Client: This site on an HTH domain-containing protein from an Altiarchaeales archaeon mixes a hydrophobic patch with an acidic side chain and several basic ones. How does a nanobody meet all that at once?

The target is: MKSELSPIDNAIVKTIKDARRPISTYKLAKETKLSWSTVNSHCYKLKSFGILDMMSKRTPFGQKKMLWSVVKRR

The starting binder is: QVQLVESGGSLVQPGGSLRLSCAASGRTYSIINVGWFRQAPGKEREFVAAIIWIIERPNYADSAKGRFTLSRDNTKNTVYLQMNSLKPDDTAVYYCAARTRPSRSYSAEEFAYWGQGTQVTVSS

Structure prediction before any mutation:
Amino acid sequence: MKSELSPIDNAIVKTIKDARRPISTYKLAKETKLSWSTVNSHCYKLKSFGILDMMSKRTPFGQKKMLWSVVKRR
Amino acid sequence: QVQLVESGGSLVQPGGSLRLSCAASGRTYSIINVGWFRQAPGKEREFVAAIIWIIERPNYADSAKGRFTLSRDNTKNTVYLQMNSLKPDDTAVYYCAARTRPSRSYSAEEFAYWGQGTQVTVSS
């Protein structure tokens, strides 16, 4: 399935840019008022388009948490 | 549907500077890249520079690195190509181009939307 960028994608990227730091999927969902699953799928789409970078981090409770940032350099 | 309008082409002396503009309209939320190609007489269109639209991250052809700067106005749907240290070899028609589909290459055939072009001439 090929998709174009949508207004949701634009809003997510703007939120990430405004955070100025890597931001979790959870916080991004909270800030955009979108479901976690919607934000998650759009973030992976944006990563596949070369717009976002992702890193993983473990919480103090051992769970894996994804942090999102905009691609800064190639 | 994306529409592109270029402006700013002119005659300049070697070593001079020039700023090209490209205004985008239509479904601009769908744009992945906007950039510039150029075509000198008898040659194929050559990639110059492109920006990842929504994060404003530029990418340059080797011939442009260090001399040209591509930027986007945060409040407008306009990209600018600042061209410094111009050489006669930079003489060409400059085309603004956009795409809404991802690609790893900057070949002209990967760009679906084109402006009409603006002439840049670098000559004594």

Consultant: All structures and shifts in binding here come from computation, not measurement. Numbering runs sequentially along each chain, with no antibody scheme. Initially, the binder's CDR1 lies along target Glu4 to Asn10, CDR2 spans Val13, Lys17, Ile51 and the basic tail, and CDR3 meets Phe49.

Client: The first round is Tyr29Thr + Ile32Val, in CDR1. Tyr29 rests on target Ser6 and Pro7, with a backbone hydrogen bond to Asn10, and Ile32 lies against target Leu5 and Phe49. What happens?

Consultant: It ranks far worse than the start, which remains the incumbent, our best design so far. No reliable binding pose emerges. Both side chains shrink, probably sacrificing hydrophobic contact, though their effects can't be separated.

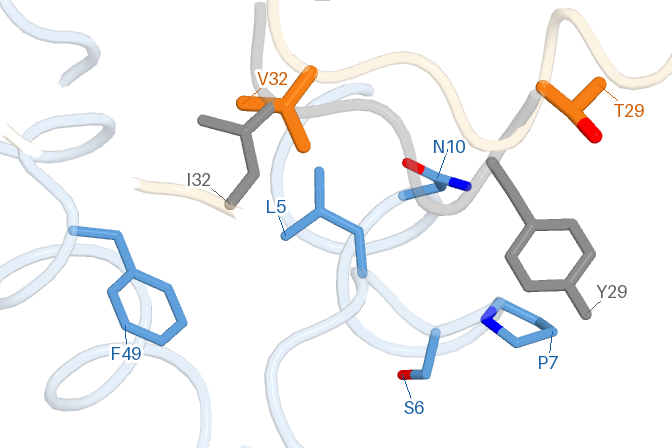
Tyr29Thr + Ile32Val near target Leu5, Pro7 and Phe49, with old side chains gray, new ones orange and target residues blue. These views use one predicted model apiece and draw its polar contacts as dashes; a bond that most other predictions lack is treated as absent in the text.

Client: What about Tyr29Met + Ile32Trp + Ile55Asn + Thr100His? Besides those same CDR1 contacts, this involves Ile55 in CDR2, against target Val70, and Thr100 in CDR3, grazing target Glu4.

Consultant: The predicted effect is strongly negative, and the binder's placement becomes uncertain. Tryptophan may crowd the patch, and polar asparagine may suit valine poorly, but any of the edits could be responsible.

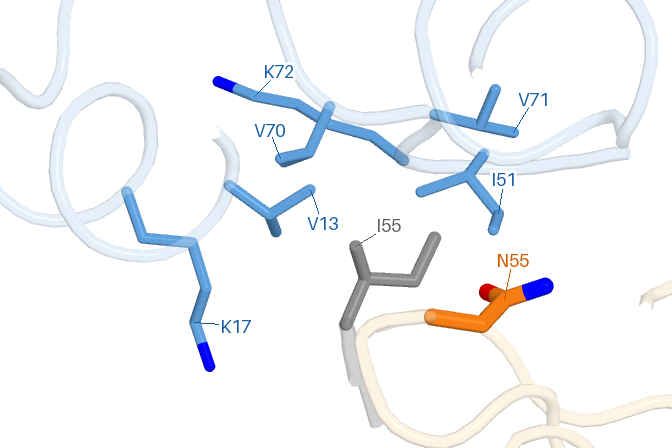
Ile55Asn, overlaid on the earlier pose, near target Ile51, Val70 and Val71.

Client: And Thr100Leu alone, where threonine just brushes target Glu4?

Consultant: It is predicted to be tolerated, without displacing the incumbent. Leucine also just brushes Glu4, which may explain the tie. Binder Ser30 gains a hydrogen bond to target Leu5's backbone, and binder Ile54 reaches Leu5, with no evident benefit.

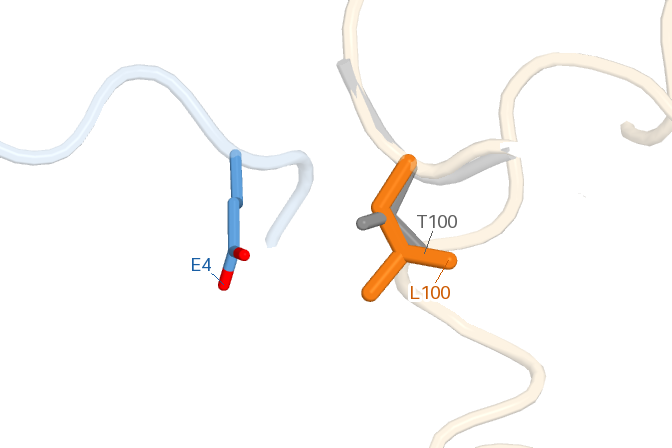
Thr100Leu beside target Glu4.

Client: Next is Arg27Gly + Ile55Val. Arg27, in CDR1, forms a salt bridge with target Glu4, while Ile55 contacts target Val70.

Consultant: This pair is predicted to weaken binding greatly and yields no dependable pose. Glycine cannot make the bridge and may loosen the loop, while valine has less reach. Either could matter.

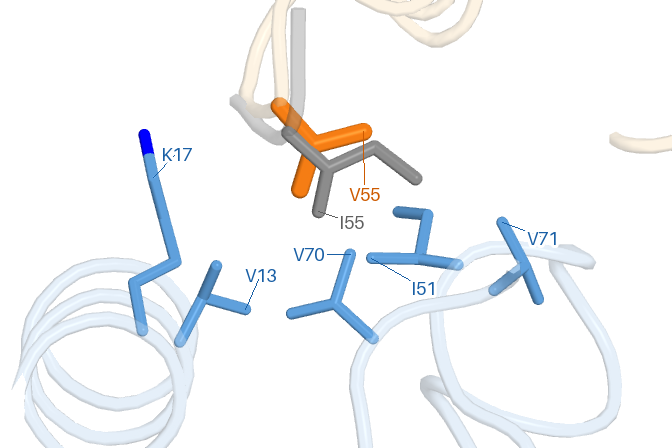
Ile55Val near target Val13, Ile51 and Val70.

Client: How does Ile54Phe fare? This CDR2 isoleucine sits on target Val13 and Ile51, and its backbone hydrogen-bonds to Lys17.

Consultant: It ranks far worse, with no convincing complex. A rigid aromatic ring is probably too bulky for this spot against the target's helix.

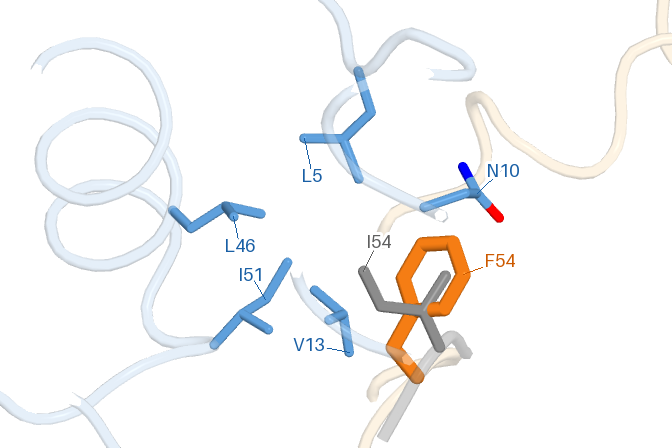
Ile54Phe among target Leu5, Val13, Leu46 and Ile51.

Client: Then comes Arg57Thr + Arg101Gln. Arg57, in CDR2, lies against target Val71, Arg73 and Arg74, close to Arg74's charge. Arg101, in CDR3, has no consistent partner.

Consultant: The pair ranks better and becomes the incumbent. Thr57 hydrogen-bonds to target Val71's backbone and still contacts Arg73, while Gln101 skims target Ser3 and Glu4. Relief of repulsion between positive charges is a plausible reason, although neither edit is tested alone.

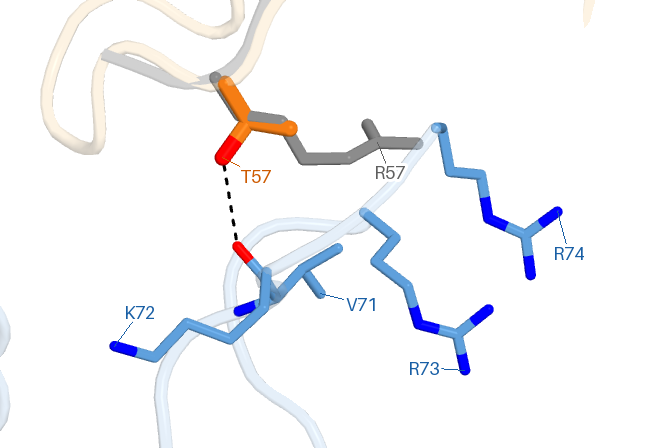
Arg57Thr beside target Val71, Arg73 and Arg74.

Client: On that design, what does Ile32Phe do? Isoleucine there touches target Leu5 and Phe49.

Consultant: The predicted effect is negative, so Ile32 stays. The ring contacts target Ile51 instead of Leu5 and Phe49, apparently a poor trade. New hydrogen bonds, from binder Ile54's backbone to target Lys17 and from binder Thr100 to target Glu4, don't compensate.

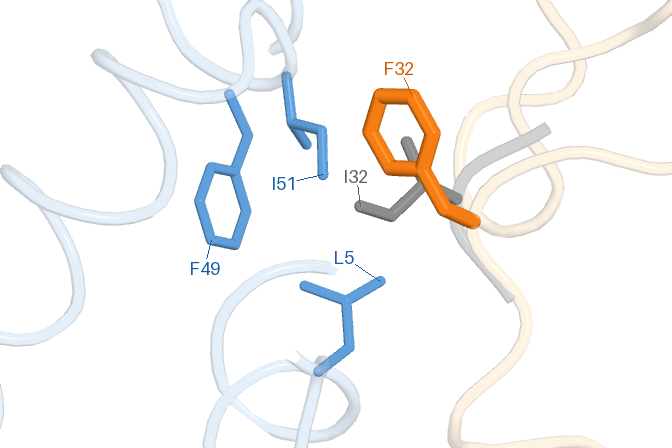
Ile32Phe with target Leu5, Phe49 and Ile51.

Client: And Gln101Leu, where glutamine lightly touches target Ser3 and Glu4?

Consultant: It ranks about level, and the incumbent keeps Gln101. Leucine only grazes target Glu4, while binder Thr100 gains packing and a hydrogen bond there. Position 101 seems too peripheral for added hydrophobicity to pay.

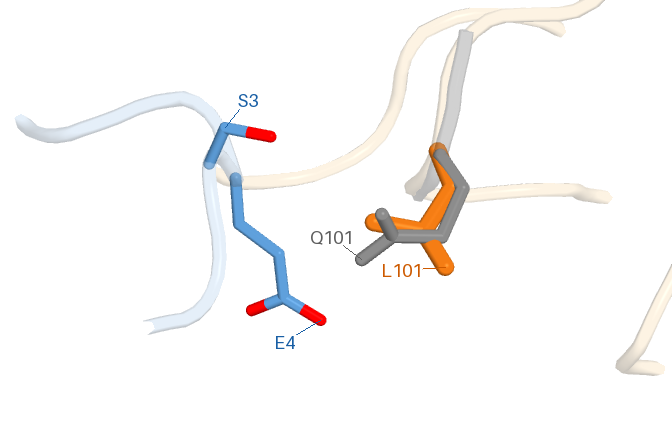
Gln101Leu near target Ser3 and Glu4.

Client: What of Ile54Leu? In the incumbent, Ile54 rests on target Val13 and Ile51.

Consultant: That edit is predicted to strengthen binding and is carried forward. Leu54 lies against target Asn10 and Val13, and its backbone regains the hydrogen bond to Lys17 seen at the start. Leucine is the same size as isoleucine but branches farther from the backbone, which may let the loop settle against the helix.

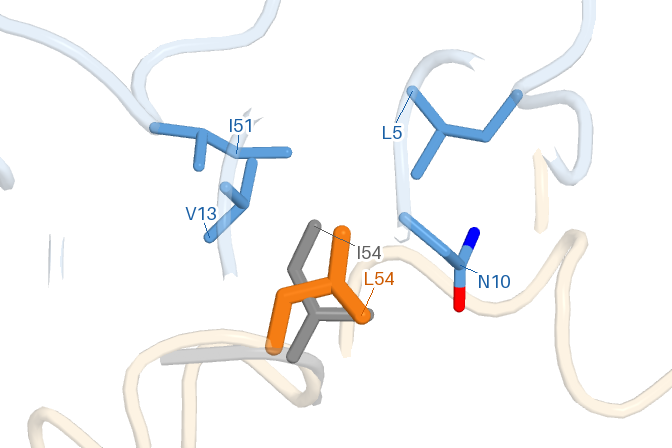
Ile54Leu among target Asn10, Val13 and Ile51.

Client: Ile32Phe now returns, alongside Leu54. Ile32 still contacts target Leu5 and Phe49.

Consultant: Here it ranks about the same as the incumbent, which stands. Phe32 meets target Phe49 and Ile51, while binder Thr57 loses its hydrogen bond to target Val71. Retaining Phe49 may be why the ring is tolerated this time, so an edit's effect can depend on its neighbors.

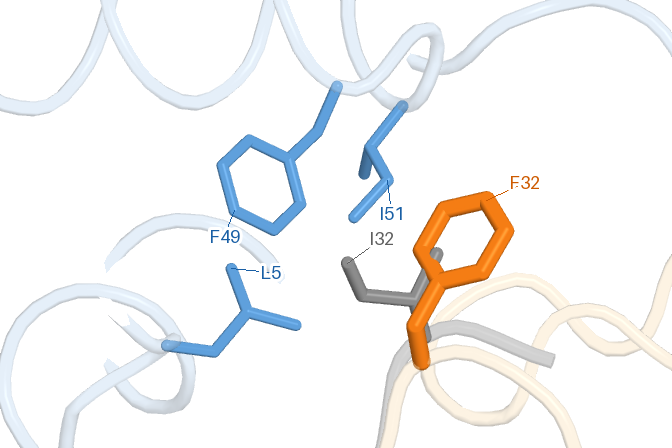
Ile32Phe beside target Leu5, Phe49 and Ile51.

Client: Consider Tyr29Lys + Ile32Thr + Ile52Val + Leu54Ile. Tyr29 covers target Ser6 and Pro7, and Ile32 covers Leu5 and Phe49. In CDR2, Ile52 skims target Gly50 and Ile51, and Leu54 meets Asn10, Val13 and Lys17.

Consultant: Together they are predicted to be severely damaging, leaving no trustworthy pose. The set undoes the favorable leucine and makes two CDR1 packing residues more polar, so several losses probably add up.

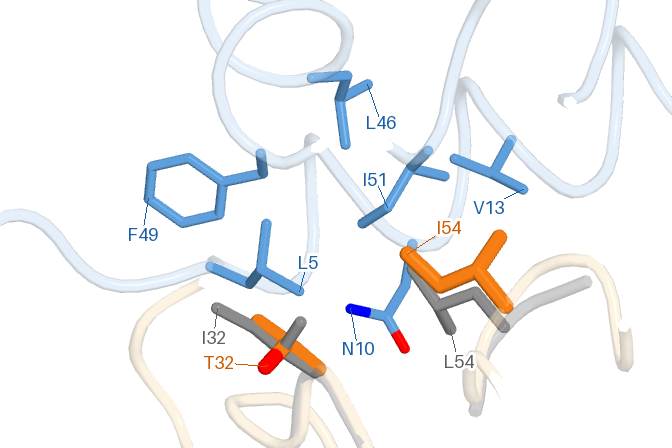
Leu54Ile + Ile32Thr, overlaid on the earlier pose, near target Leu5, Val13 and Phe49.

Client: How about Ser30Arg? This CDR1 serine makes only glancing contact with target Glu4 and Leu5.

Consultant: It ranks worse and is dropped. Arg30 forms a salt bridge with target Glu4, but binder Arg27 loses its own, and binder Gln101 loses contact with target Lys2. The new bridge appears merely to displace an existing one.

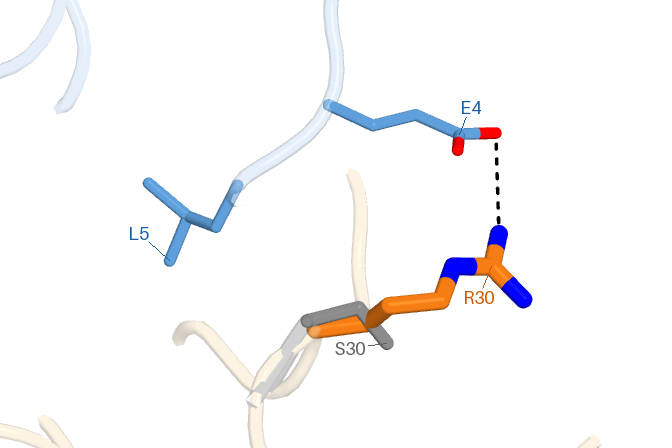
Ser30Arg beside target Glu4 and Leu5.

Client: And Arg27Phe + Ser30Gly, replacing the bridge to target Glu4 and that lightly touching serine?

Consultant: Binding is predicted to weaken sharply. Phe27 finds no lasting partner, and Gly30 only brushes target Leu5. Losing the charge pair is the likely cost, though glycine's flexibility could contribute.

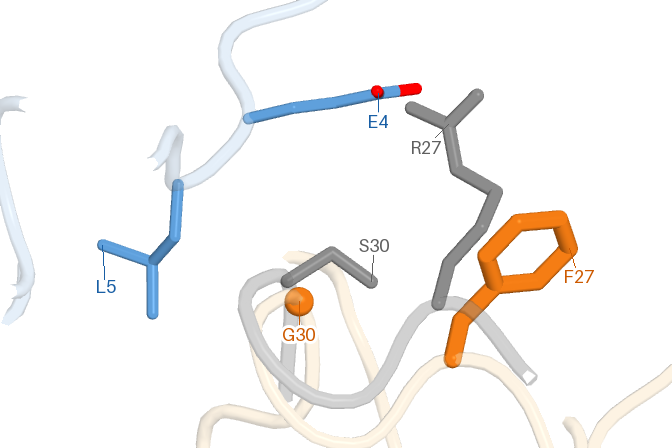
Arg27Phe + Ser30Gly near target Glu4 and Leu5.

Client: What does Ser30Glu do at that same edge by target Glu4 and Leu5?

Consultant: It ranks far worse, and the binder can't be placed reliably. Glutamate probably repels target Glu4. Since arginine also loses here, a long side chain may itself be unwelcome.

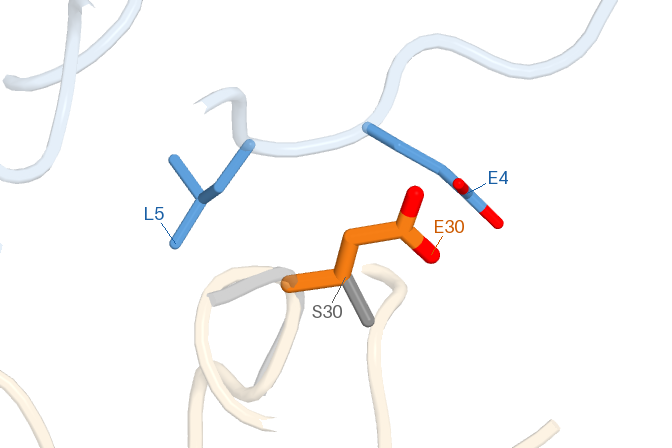
Ser30Glu, overlaid on the earlier pose, beside target Glu4 and Leu5.

Client: Next is Tyr29Ser + Pro58Arg. Tyr29 engages target Ser6, Pro7 and Asn10, while Pro58, in CDR2, grazes target Arg73.

Consultant: The predicted effect is strongly negative, with no settled pose. Serine lacks the ring's packing surface, and arginine replaces a rigid proline with positive charge near the target's basic tail. Both are plausible causes.

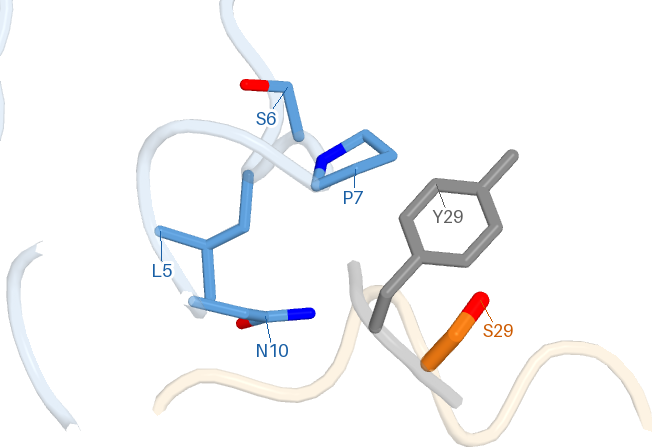
Tyr29Ser near target Ser6, Pro7 and Asn10.

Client: And Ser30Glu + Leu54Phe? Ser30 borders target Glu4 and Leu5, and Leu54 contacts target Asn10, Val13 and Lys17.

Consultant: This ranks far worse and gives no credible complex. Each new residue has already fared badly alone, and the suspected repulsion and crowding presumably persist.

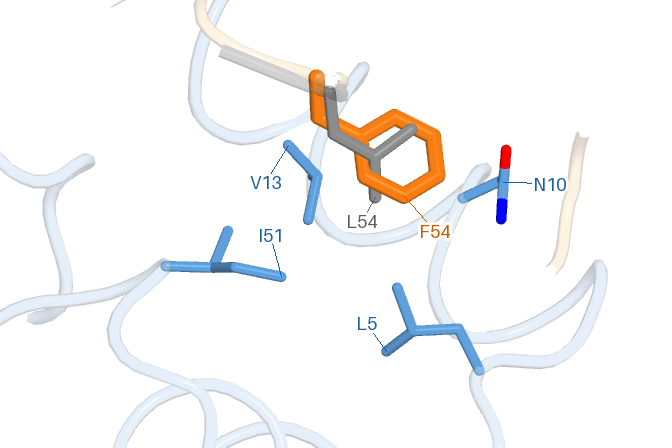
Leu54Phe, overlaid on the earlier pose, among target Asn10, Val13 and Ile51.

Client: What about Ile31Met + Ile32Phe + Asn33Glu + Thr100Leu? In CDR1, Ile31 skims target Leu5, Ile32 contacts Leu5 and Phe49, and Asn33 has no regular partner. Thr100 brushes target Glu4.

Consultant: The combination is predicted to be advantageous and becomes the incumbent. Phe32 now spans target Leu5, Phe49 and Ile51, and Leu100 rests against target Glu4. Met31 stays marginal, Glu33 has no stable contact, and Thr57 loses its hydrogen bond to target Val71. Fuller coverage of the hydrophobic patch may explain the gain, but neither Ile32Phe nor Thr100Leu helps alone in earlier rounds, so no single edit earns the credit.

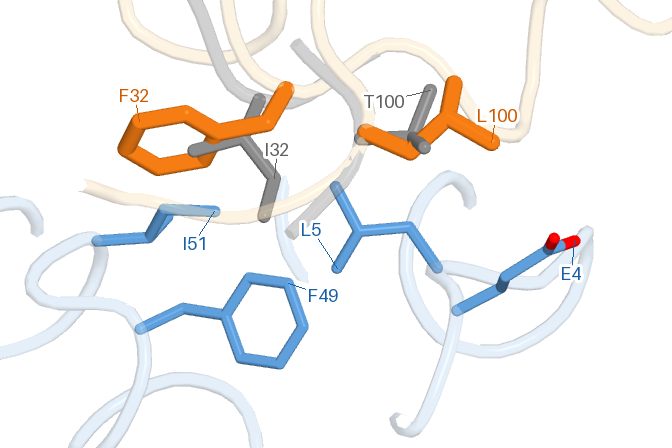
Ile32Phe + Thr100Leu with target Glu4, Leu5, Phe49 and Ile51.

Client: How does Leu54Tyr + Leu100Glu compare? Leu54 sits on target Asn10 and Val13, with its backbone bonded to Lys17, and Leu100 lies against target Glu4.

Consultant: It is predicted to be very damaging, with no reliable pose, and is discarded. Tyrosine may crowd the helix as phenylalanine seems to, while glutamate would face the like charge of target Glu4.

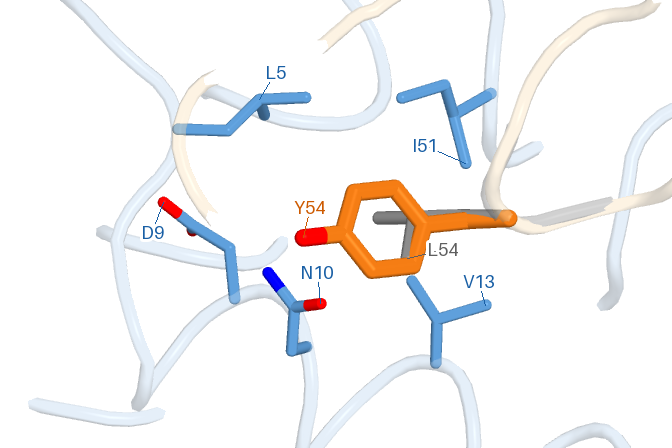
Leu54Tyr, overlaid on the earlier pose, near target Asp9, Asn10 and Val13.

Client: Which design is best overall?

Consultant: The one carrying Ile31Met + Ile32Phe + Asn33Glu + Ile54Leu + Arg57Thr + Thr100Leu + Arg101Gln. It ranks far better than the start, and its interface is predicted with confidence.

Its sequence is: QVQLVESGGSLVQPGGSLRLSCAASGRTYSMFEVGWFRQAPGKEREFVAAIIWLIETPNYADSAKGRFTLSRDNTKNTVYLQMNSLKPDDTAVYYCAARLQPSRSYSAEEFAYWGQGTQVTVSS

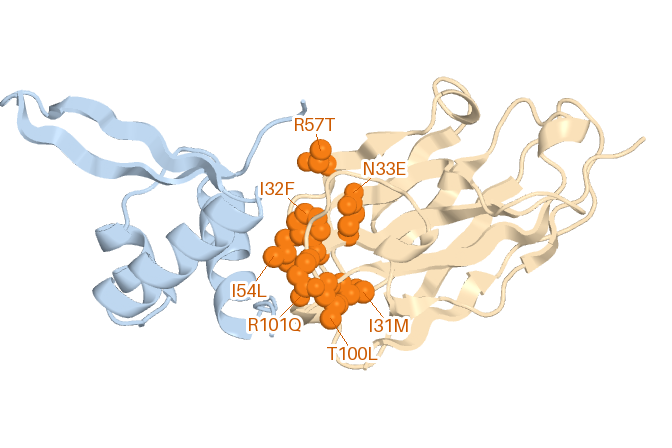
The whole final complex, with the target pale blue, the binder pale orange and side chains that differ from the start as orange spheres.

Client: So what does this target want from a binder?

Consultant: The predictions favor a closely fitted hydrophobic center. Binder position 54 does best with leucine, against target Asn10 and Val13. Position 32 suits a hydrophobic residue on target Leu5 and Phe49, with phenylalanine favored only in combination with other edits. Binder Tyr29 covers target Ser6 and Pro7, and binder Ile55 covers target Ile51, Val70 and Val71. Both look worth keeping, though they are only ever changed alongside other residues. Binder Pro102, never edited, also meets target Phe49.

Around that center, the favored design pairs binder Arg27 with target Glu4 and the untested binder Glu56 with target Lys17. It has a small serine at 30, a neutral threonine at 57 by the basic tail, and Leu100 and Gln101 along the target's N-terminus, where the glutamine contacts Lys2 and hydrogen-bonds to Ser3's backbone. The predictions argue against aromatic rings at 54, long charged residues at 30, stripping packing surface from 29 and 32, and placing like charges beside target Glu4 or the tail's arginines.